# Substitutions in an antibody Fv designed against a DUF2282 protein

The target is a DUF2282 domain-containing protein from Gammaproteobacteria, and the sequence used may be just one domain of it. The site spans strands, loops and a helix, mixing lysines and arginines with polar and hydrophobic residues.

Target sequence: MNLIKTAAAATLLIVSAGSFAAKPTSIVFKGNSETADGTPFAEYTVKCSNGKQMPLTAWDKRRKWCVGEASAENCEKKQIKAAKEACDAA

Starting Fv: VH: QVQLVQSGAEVKKPGASVKVSCKASGYIFTDYYMHWVRQAPGQGLEWMGYIDLDDGETNYHQNFKDRVTMTRDTSISTAYMELSRLRSDDTAVYYCARGIDRPDKKFVFAPWGQGTTVTVSS VL: DIVMSQSPSSLSASVGDRVTITCKSSQSLYDEDDEADDLAWYQQKPGKSPKLLIYWASIRQSGVPDRFSGSGSGTDFTLTISSLQPEDFATYYCQQTYDGATFGQGTKLEIK

Here is the predicted structure of the unmutated complex.
Amino acid sequence: MNLIKTAAAATLLIVSAGSFAAKPTSIVFKGNSETADGTPFAEYTVKCSNGKQMPLTAWDKRRKWCVGEASAENCEKKQIKAAKEACDAA
Amino acid sequence: QVQLVQSGAEVKKPGASVKVSCKASGYIFTDYYMHWVRQAPGQGLEWMGYIDLDDGETNYHQNFKDRVTMTRDTSISTAYMELSRLRSDDTAVYYCARGIDRPDKKFVFAPWGQGTTVTVSS
Amino acid sequence: DIVMSQSPSSLSASVGDRVTITCKSSQSLYDEDDEADDLAWYQQKPGKSPKLLIYWASIRQSGVPDRFSGSGSGTDFTLTISSLQPEDFATYYCQQTYDGATFGQGTKLEIK
């Protein structure tokens, strides 16, 4: 008996709750610092909507913004973009 | 603590000039823009222009460009605004205000100086 | 210049009230390079200099209590004080930061 059962799919529509990415709510200057070879940078903390705080560093007179402590890699030209990325990783 | 301290009140006659100073402390002076904003008695806030404290380049609002000069002395972390050919309607409180960031948030102001009252009367 | 219009011009409220102040611009303040709305809010008490509260429409300045929040986009923006405190009676200004700086005319918040 080779009955291909076309089950009338009672399509259970599972409505998933939308995901909410954390967003920056405050960007707080922490202080100026230097690398071991004397390159200046500035330290910031991003406060996120999920209550987490993420490090952000600024280089080249605040023209380059990188997620992380004393990080100069994977950076953005715009503070707000780096802040959004910091909170996405939270 | 980041602080902007302005020179004292001035009383001037029409046709004179005034030069207001703004001394900064608590941050790297040349990393920021300095703006000047005035407020006539009982009125709102009027932006006058800015100076880039690093290279000294200026951008003046069209209403002031013929009468205002903005300068700075990086050796003493001090910005200056000079307004010439004063009129009675130049009577106002004059504020210096730091642009909070560069190039981002150039026109977002924190902190502000305490203000300098300039009175122009005959 | 971009024209900024605030509403209301004045407002009476009691401690503990939720207060909203609106700001409209003559053109969109959304900056594609910033990917943000170039709008700030300031508080000014009599005889004092303005104090920055909010920038980029919704980002709170360091040291500003979380009862202050900003919302809106494009041309329409709102400042909200969720539970009014005695020290919040002041004049509030919006400011476009998109092209130069233009301030709204102010909203005076008074005790009821």

Binder residues carry H: or L: for the heavy or light chain, and target residues have no prefix. Numbering is sequential along each chain, not by an antibody scheme. All structures and outcomes are computed rather than measured, with each effect judged by comparing predicted interfaces.

## Round 1: H:Asp104His

According to the structural model, H:Asp104His decreases binding relative to the starting design, which remains the running best. In CDR-H3, H:Asp104 rests against target Lys78, forms a salt bridge with it and hydrogen-bonds to the Gln79 backbone. Histidine lacks the negative charge, a likely cost, but the variant cannot be placed reliably enough to show its contacts.

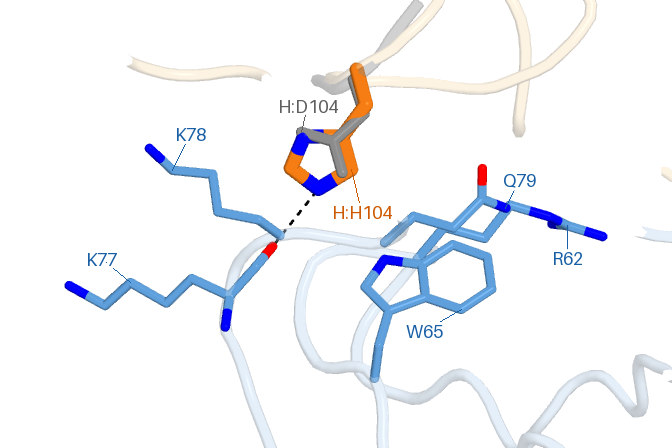
H:Asp104His near target Lys78 and Gln79, with the old side chain gray, the new one orange and target residues blue. Only one of the repeated predictions is pictured each time, with dashes for its possible hydrogen bonds; some don't hold up in repeat predictions, and the text doesn't count them.

## Round 2: H:Asp104Leu

Once H:Asp104Leu is made, the predicted interaction is undermined. Leucine branches like aspartate, but its hydrocarbon side chain can supply neither the salt bridge to Lys78 nor a hydrogen bond. The modelled arrangement is uncertain, so this explanation is an inference from chemistry.

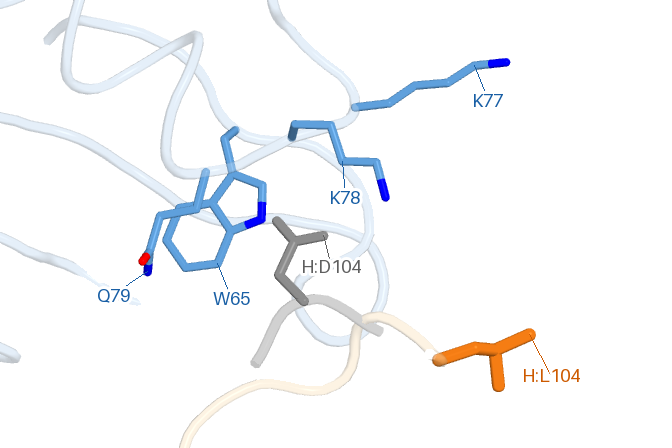
H:Asp104Leu laid onto the earlier design's pose, beside target Lys78 and Gln79.

## Round 3: H:Asp104Gln

As I read the prediction, H:Asp104Gln is a loss for binding. Glutamine can hydrogen-bond, but it is neutral and longer, and again no dependable complex emerges. All three replacements suggest that a short, negatively charged side chain suits the space beside Lys78. The aspartate stays.

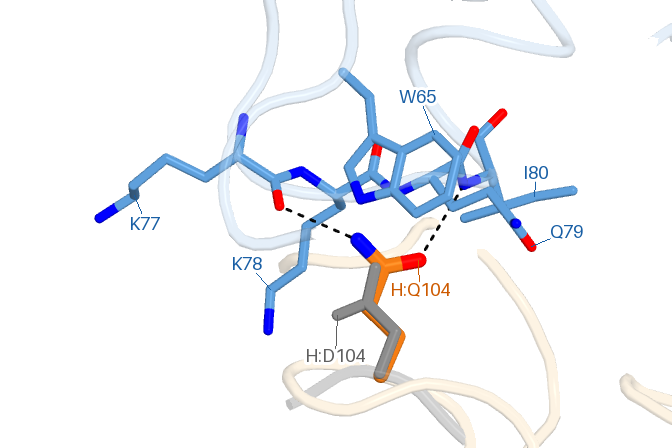
H:Asp104Gln with target Lys78, Gln79 and Ile80.

## Round 4: L:Arg60Thr

With L:Arg60Thr in place, the modelled binder appears to match the running best. This CDR-L2 residue hydrogen-bonds through its backbone to target Ser26 and to the backbone of Thr25. Threonine keeps both bonds, probably because neither needs a particular side chain. The substitution is not carried forward.

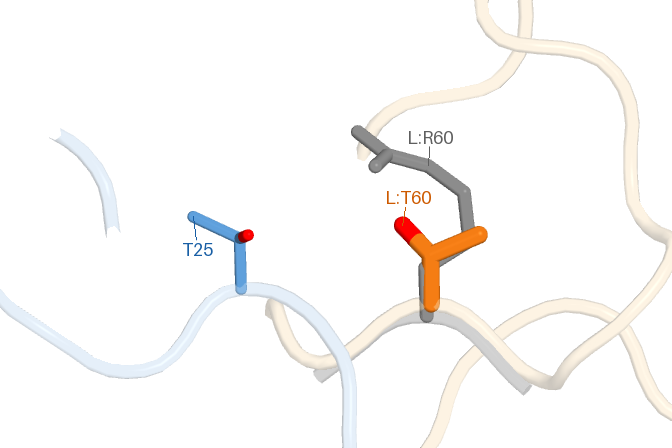
L:Arg60Thr next to target Thr25.

## Round 5: L:Arg60Lys

With L:Arg60Lys applied, binding is expected to be maintained. Lysine keeps the positive charge and the Thr25 backbone bond but drops the bond to Ser26. In CDR-L1, L:Asp34 gains packing against Lys78 and Ile80, while L:Glu35 loses its packing against Lys81. These shifts may offset one another, and the running best stands.

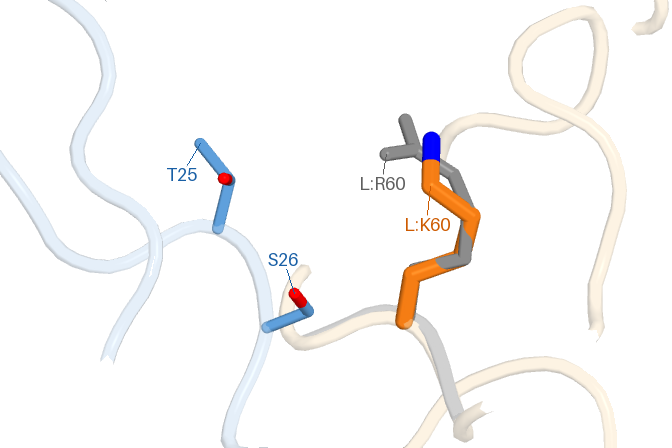
L:Arg60Lys beside target Thr25 and Ser26.

## Round 6: L:Tyr55Trp

In terms of predicted binding, L:Tyr55Trp is a step backward from the running best. This framework tyrosine only grazes target Ile27 and Gln79, and the variant has no trustworthy placement, so the contacts do not explain the loss. The larger ring may crowd neighbouring L:Trp56, which lies against Gln79 and Ile80. Tyrosine is retained.

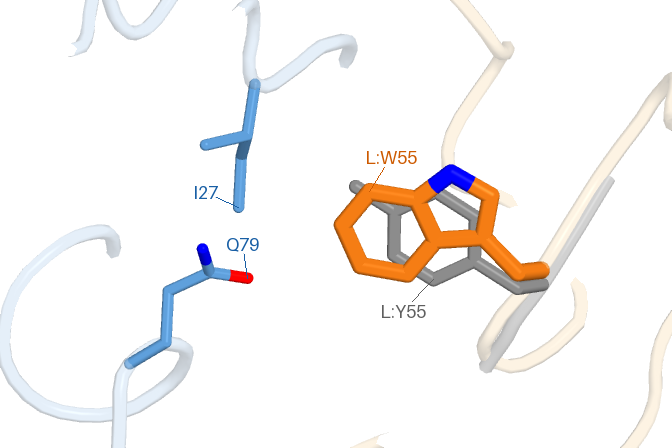
L:Tyr55Trp with target Ile27 and Gln79.

## Round 7: H:Arg102Gly

According to the structural model, H:Arg102Gly greatly increases binding, and it becomes the running best. The CDR-H3 arginine holds a positive charge close to target Lys61 and Arg63, whereas glycine merely brushes Arg62. Elsewhere, H:Asp101 gains packing against Tyr44 and L:Asp34 against Lys78 and Ile80, while L:Glu35 loses its packing against Lys81.

Relief of charge repulsion is the likeliest reason, although glycine's small size and flexibility may also help the loop settle. The same light-chain shifts bring no net benefit in round 5, which points to CDR-H3 as the source.

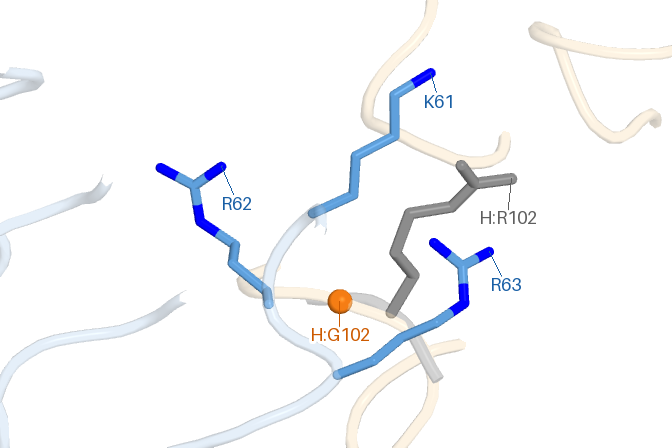
H:Arg102Gly near target Lys61, Arg62 and Arg63.

## Round 8: L:Arg60Tyr/L:Ser62Ile

Once L:Arg60Tyr/L:Ser62Ile is made, the computed interaction is strengthened, and both substitutions are carried forward. Tyrosine preserves the backbone bonds to Thr25 and Ser26 and adds packing against Thr25. Isoleucine meets target Val28 as serine does, but offers it a hydrophobic partner. Better nonpolar contact along this strand plausibly explains the gain, though neither substitution can be credited alone.

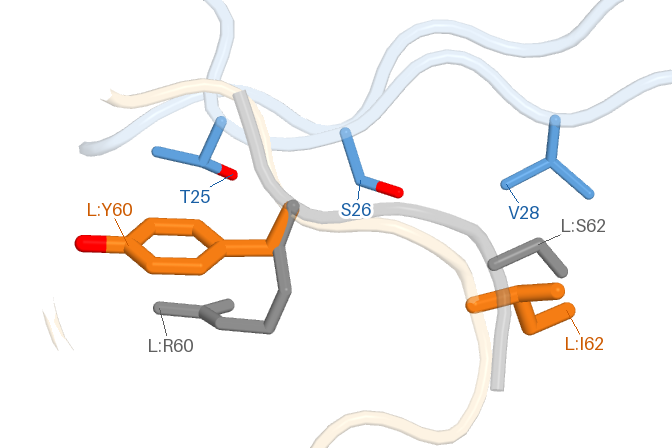
L:Arg60Tyr/L:Ser62Ile along target Thr25, Ser26 and Val28.

## Round 9: L:Ile59Phe

The way I see it, L:Ile59Phe is a non-event for predicted binding. In the running best, this CDR-L2 isoleucine nestles against target Pro24, Thr25, Ser26, Ile27 and Ile80. Phenylalanine keeps all but Ser26, while L:Glu35 gains a salt bridge to Lys84 and L:Tyr55 a hydrogen bond to the Ile27 backbone. Either hydrophobic side chain seems to serve, and isoleucine stays.

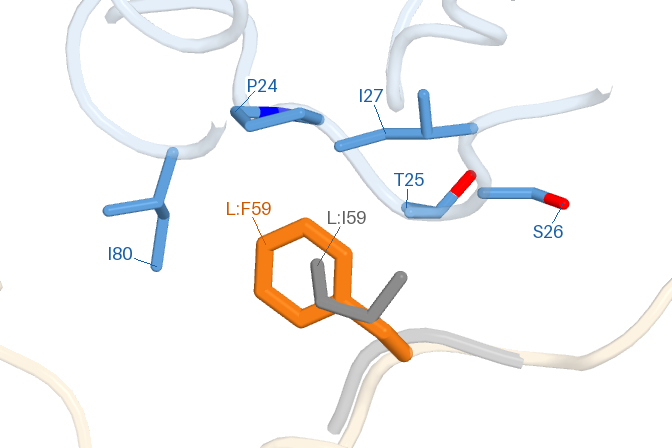
L:Ile59Phe against target Pro24 through Ile27 and Ile80.

## Round 10: H:Lys105Thr

With H:Lys105Thr in place, the binder is predicted to outbind the running best, and replaces it. The CDR-H3 lysine hydrogen-bonds to target Gln79, which threonine only skims. New packing appears between H:Tyr32 and Arg62, H:Asp101 and Gln79, and L:Ala36 and Ile80, although L:Tyr60 loses its bond to Ser26. Removing a long, positive side chain near such a basic surface may allow a closer fit that outweighs the lost hydrogen bonds.

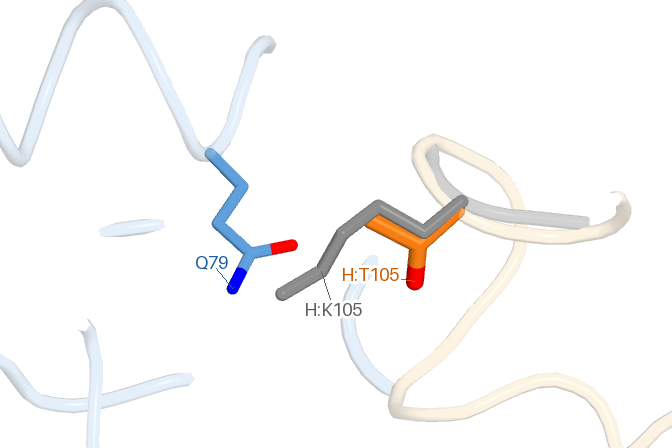
H:Lys105Thr beside target Gln79.

## Round 11: L:Tyr60His

With L:Tyr60His applied, modelled binding is maintained. Histidine holds the backbone bond to Thr25 but gives up tyrosine's packing there, suggesting that this packing adds little. The backbone bond is the common feature of arginine, threonine, lysine, tyrosine and histidine at this position. The running best keeps tyrosine.

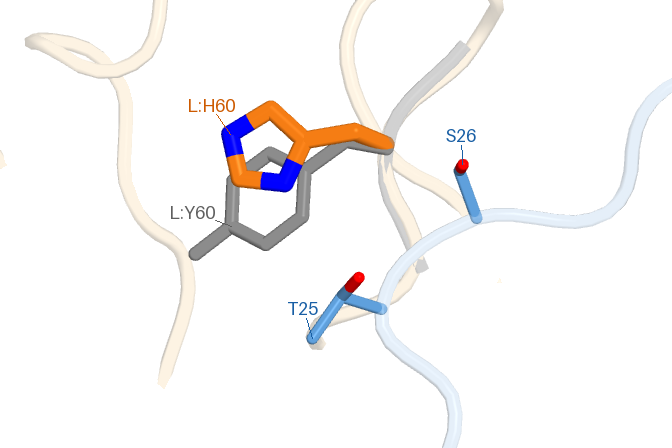
L:Tyr60His with target Thr25 and Ser26.

## Round 12: L:Ile59Val

In terms of computed binding, L:Ile59Val is neither a gain nor a loss, and it is not adopted. The smaller valine still meets Ser26 and Ile27 but no longer packs against Pro24, Thr25 or Ile80. Isoleucine, phenylalanine and valine all reach Ile27, so that hydrophobic contact may matter more than the breadth of coverage.

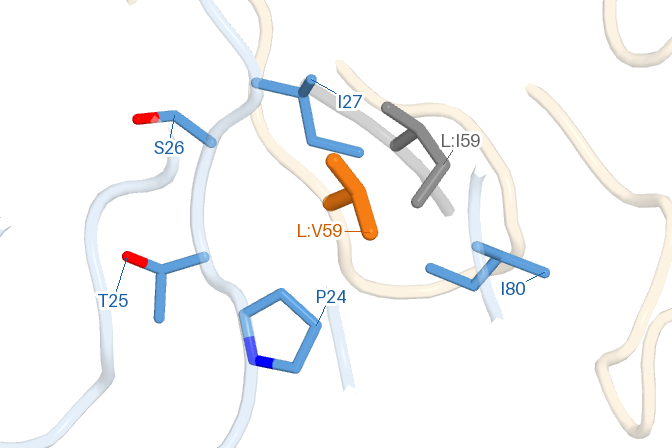
L:Ile59Val near target Pro24 through Ile27 and Ile80.

## Round 13: H:Asp101Leu/L:Tyr55Gly

According to the structural model, H:Asp101Leu/L:Tyr55Gly sharply decreases binding, and the pair is dropped. H:Asp101 in CDR-H3 sits against target Tyr44 and Gln79 and hydrogen-bonds to both, while L:Tyr55 lightly touches Ile27. The variant's own contacts are unresolved. Leucine's side chain cannot make those bonds, and glycine removes a ring that may support the nearby loops, so either or both could be responsible.

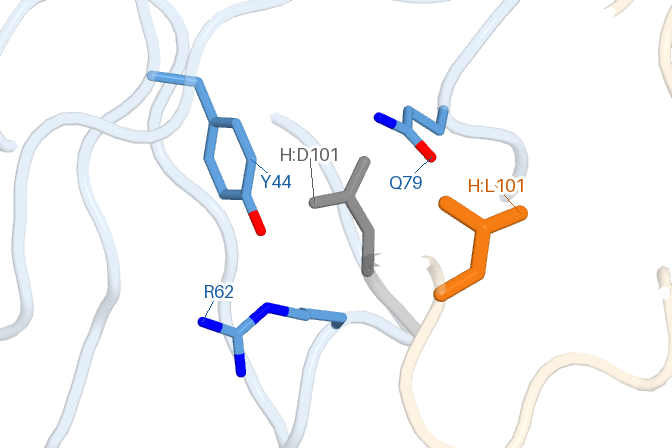
H:Asp101Leu laid onto the earlier design's pose, with target Tyr44, Arg62 and Gln79.

## Round 14: L:Asp33Glu

Once L:Asp33Glu is made, the predicted interaction is preserved as in the running best. This CDR-L1 position keeps its backbone hydrogen bond to target Lys81, and the longer glutamate adds packing and a salt bridge with Lys78. Those contacts bring no evident benefit, perhaps because Lys78 already pairs with H:Asp104. Aspartate is kept.

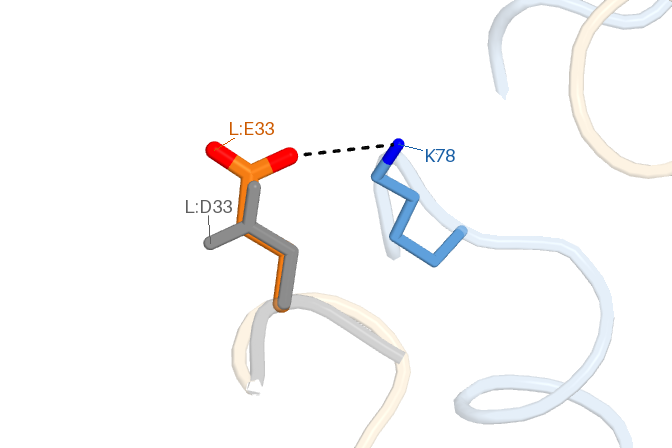
L:Asp33Glu next to target Lys78.

## Round 15: H:Asp101Trp/L:Tyr60Asp

As I read the model, H:Asp101Trp/L:Tyr60Asp is a large loss for binding, and neither substitution is retained. The complex is too uncertain to assign new contacts. Bulky tryptophan probably disrupts the polar fit with Tyr44 and Gln79, while aspartate replaces the ring lying against Thr25 with a charge. The tolerance of light-chain position 60 in other rounds casts suspicion on H:Asp101Trp, but no variant isolates it.

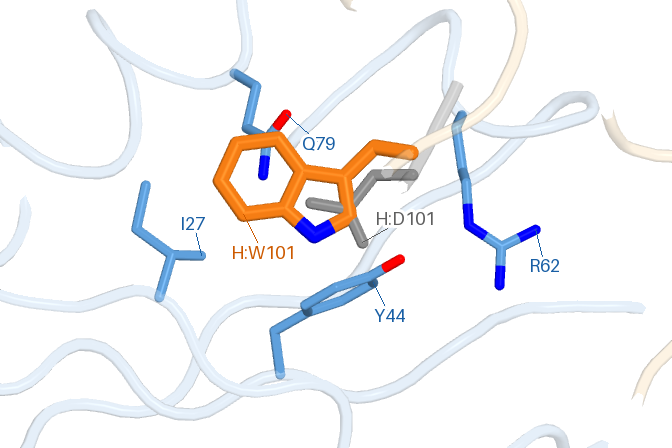
H:Asp101Trp laid onto the earlier design's pose, among target Ile27, Tyr44, Arg62 and Gln79.

## Round 16: H:Asp54Trp

With H:Asp54Trp in place, the binder appears in the prediction to match the running best. The CDR-H2 aspartate forms a salt bridge with target Lys61, whereas tryptophan leans against that lysine. An aromatic face can suit a lysine side chain, so one interaction may compensate for the other. The running best is unchanged.

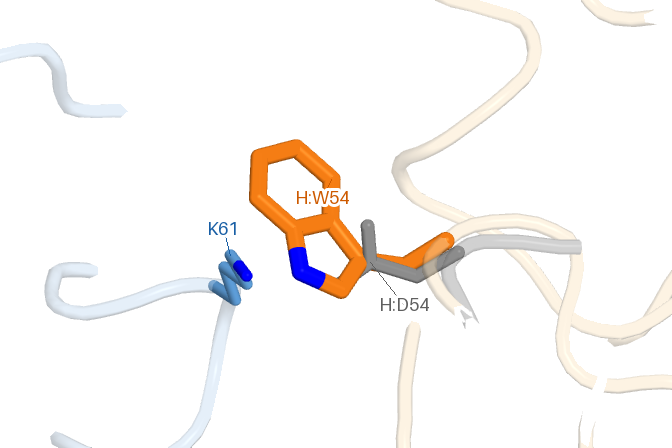
H:Asp54Trp beside target Lys61.

## The resulting design: H:Arg102Gly/H:Lys105Thr/L:Arg60Tyr/L:Ser62Ile

The best design overall combines the substitutions from rounds 7, 8 and 10. Its predicted binding is far better than that of the start, and its interface is modelled with confidence.

Final Fv: VH: QVQLVQSGAEVKKPGASVKVSCKASGYIFTDYYMHWVRQAPGQGLEWMGYIDLDDGETNYHQNFKDRVTMTRDTSISTAYMELSRLRSDDTAVYYCARGIDGPDTKFVFAPWGQGTTVTVSS VL: DIVMSQSPSSLSASVGDRVTITCKSSQSLYDEDDEADDLAWYQQKPGKSPKLLIYWASIYQIGVPDRFSGSGSGTDFTLTISSLQPEDFATYYCQQTYDGATFGQGTKLEIK

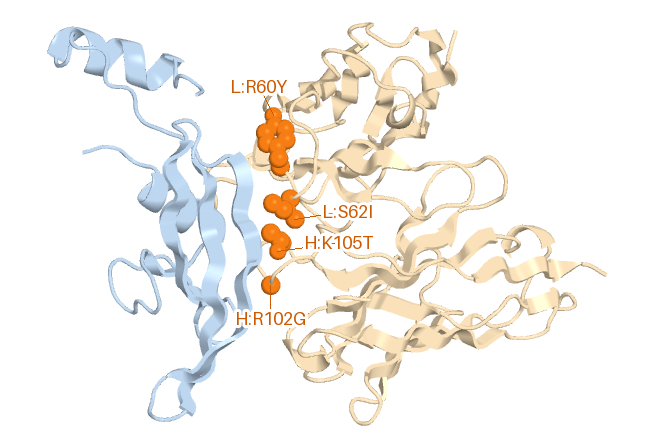
The whole final complex, with the target pale blue, the binder pale orange and side chains that differ from the start as orange spheres.

## What this target wants from a binder

The predictions favor an acidic CDR-H3 with small, neutral residues at H:102 and H:105, here glycine and threonine. H:Asp104 is the best-supported requirement, pairing with target Lys78 and bonding to the Gln79 backbone. H:Asp101 also looks worth keeping for its bonds to Tyr44 and Gln79, although that evidence comes from paired substitutions. Around this loop, H:Asp31 and L:Glu35 pair with Arg62 and Lys81, and L:Trp56 covers Gln79 and Ile80, but their importance is untested.

Along the target strand, the predictions favor a backbone bond from L:60 to Thr25, with considerable freedom of side chain. Isoleucine, valine or phenylalanine serves at L:59, and L:Tyr60 with L:Ile62 is favored as a pair. L:33 accepts either acidic residue, and H:54 accepts aspartate or tryptophan.

The models argue against arginine at H:102, lysine at H:105, losing the carboxylate at H:104 and enlarging L:Tyr55 to tryptophan. With less certainty, they also warn against large hydrophobic residues at H:101 and glycine at L:55.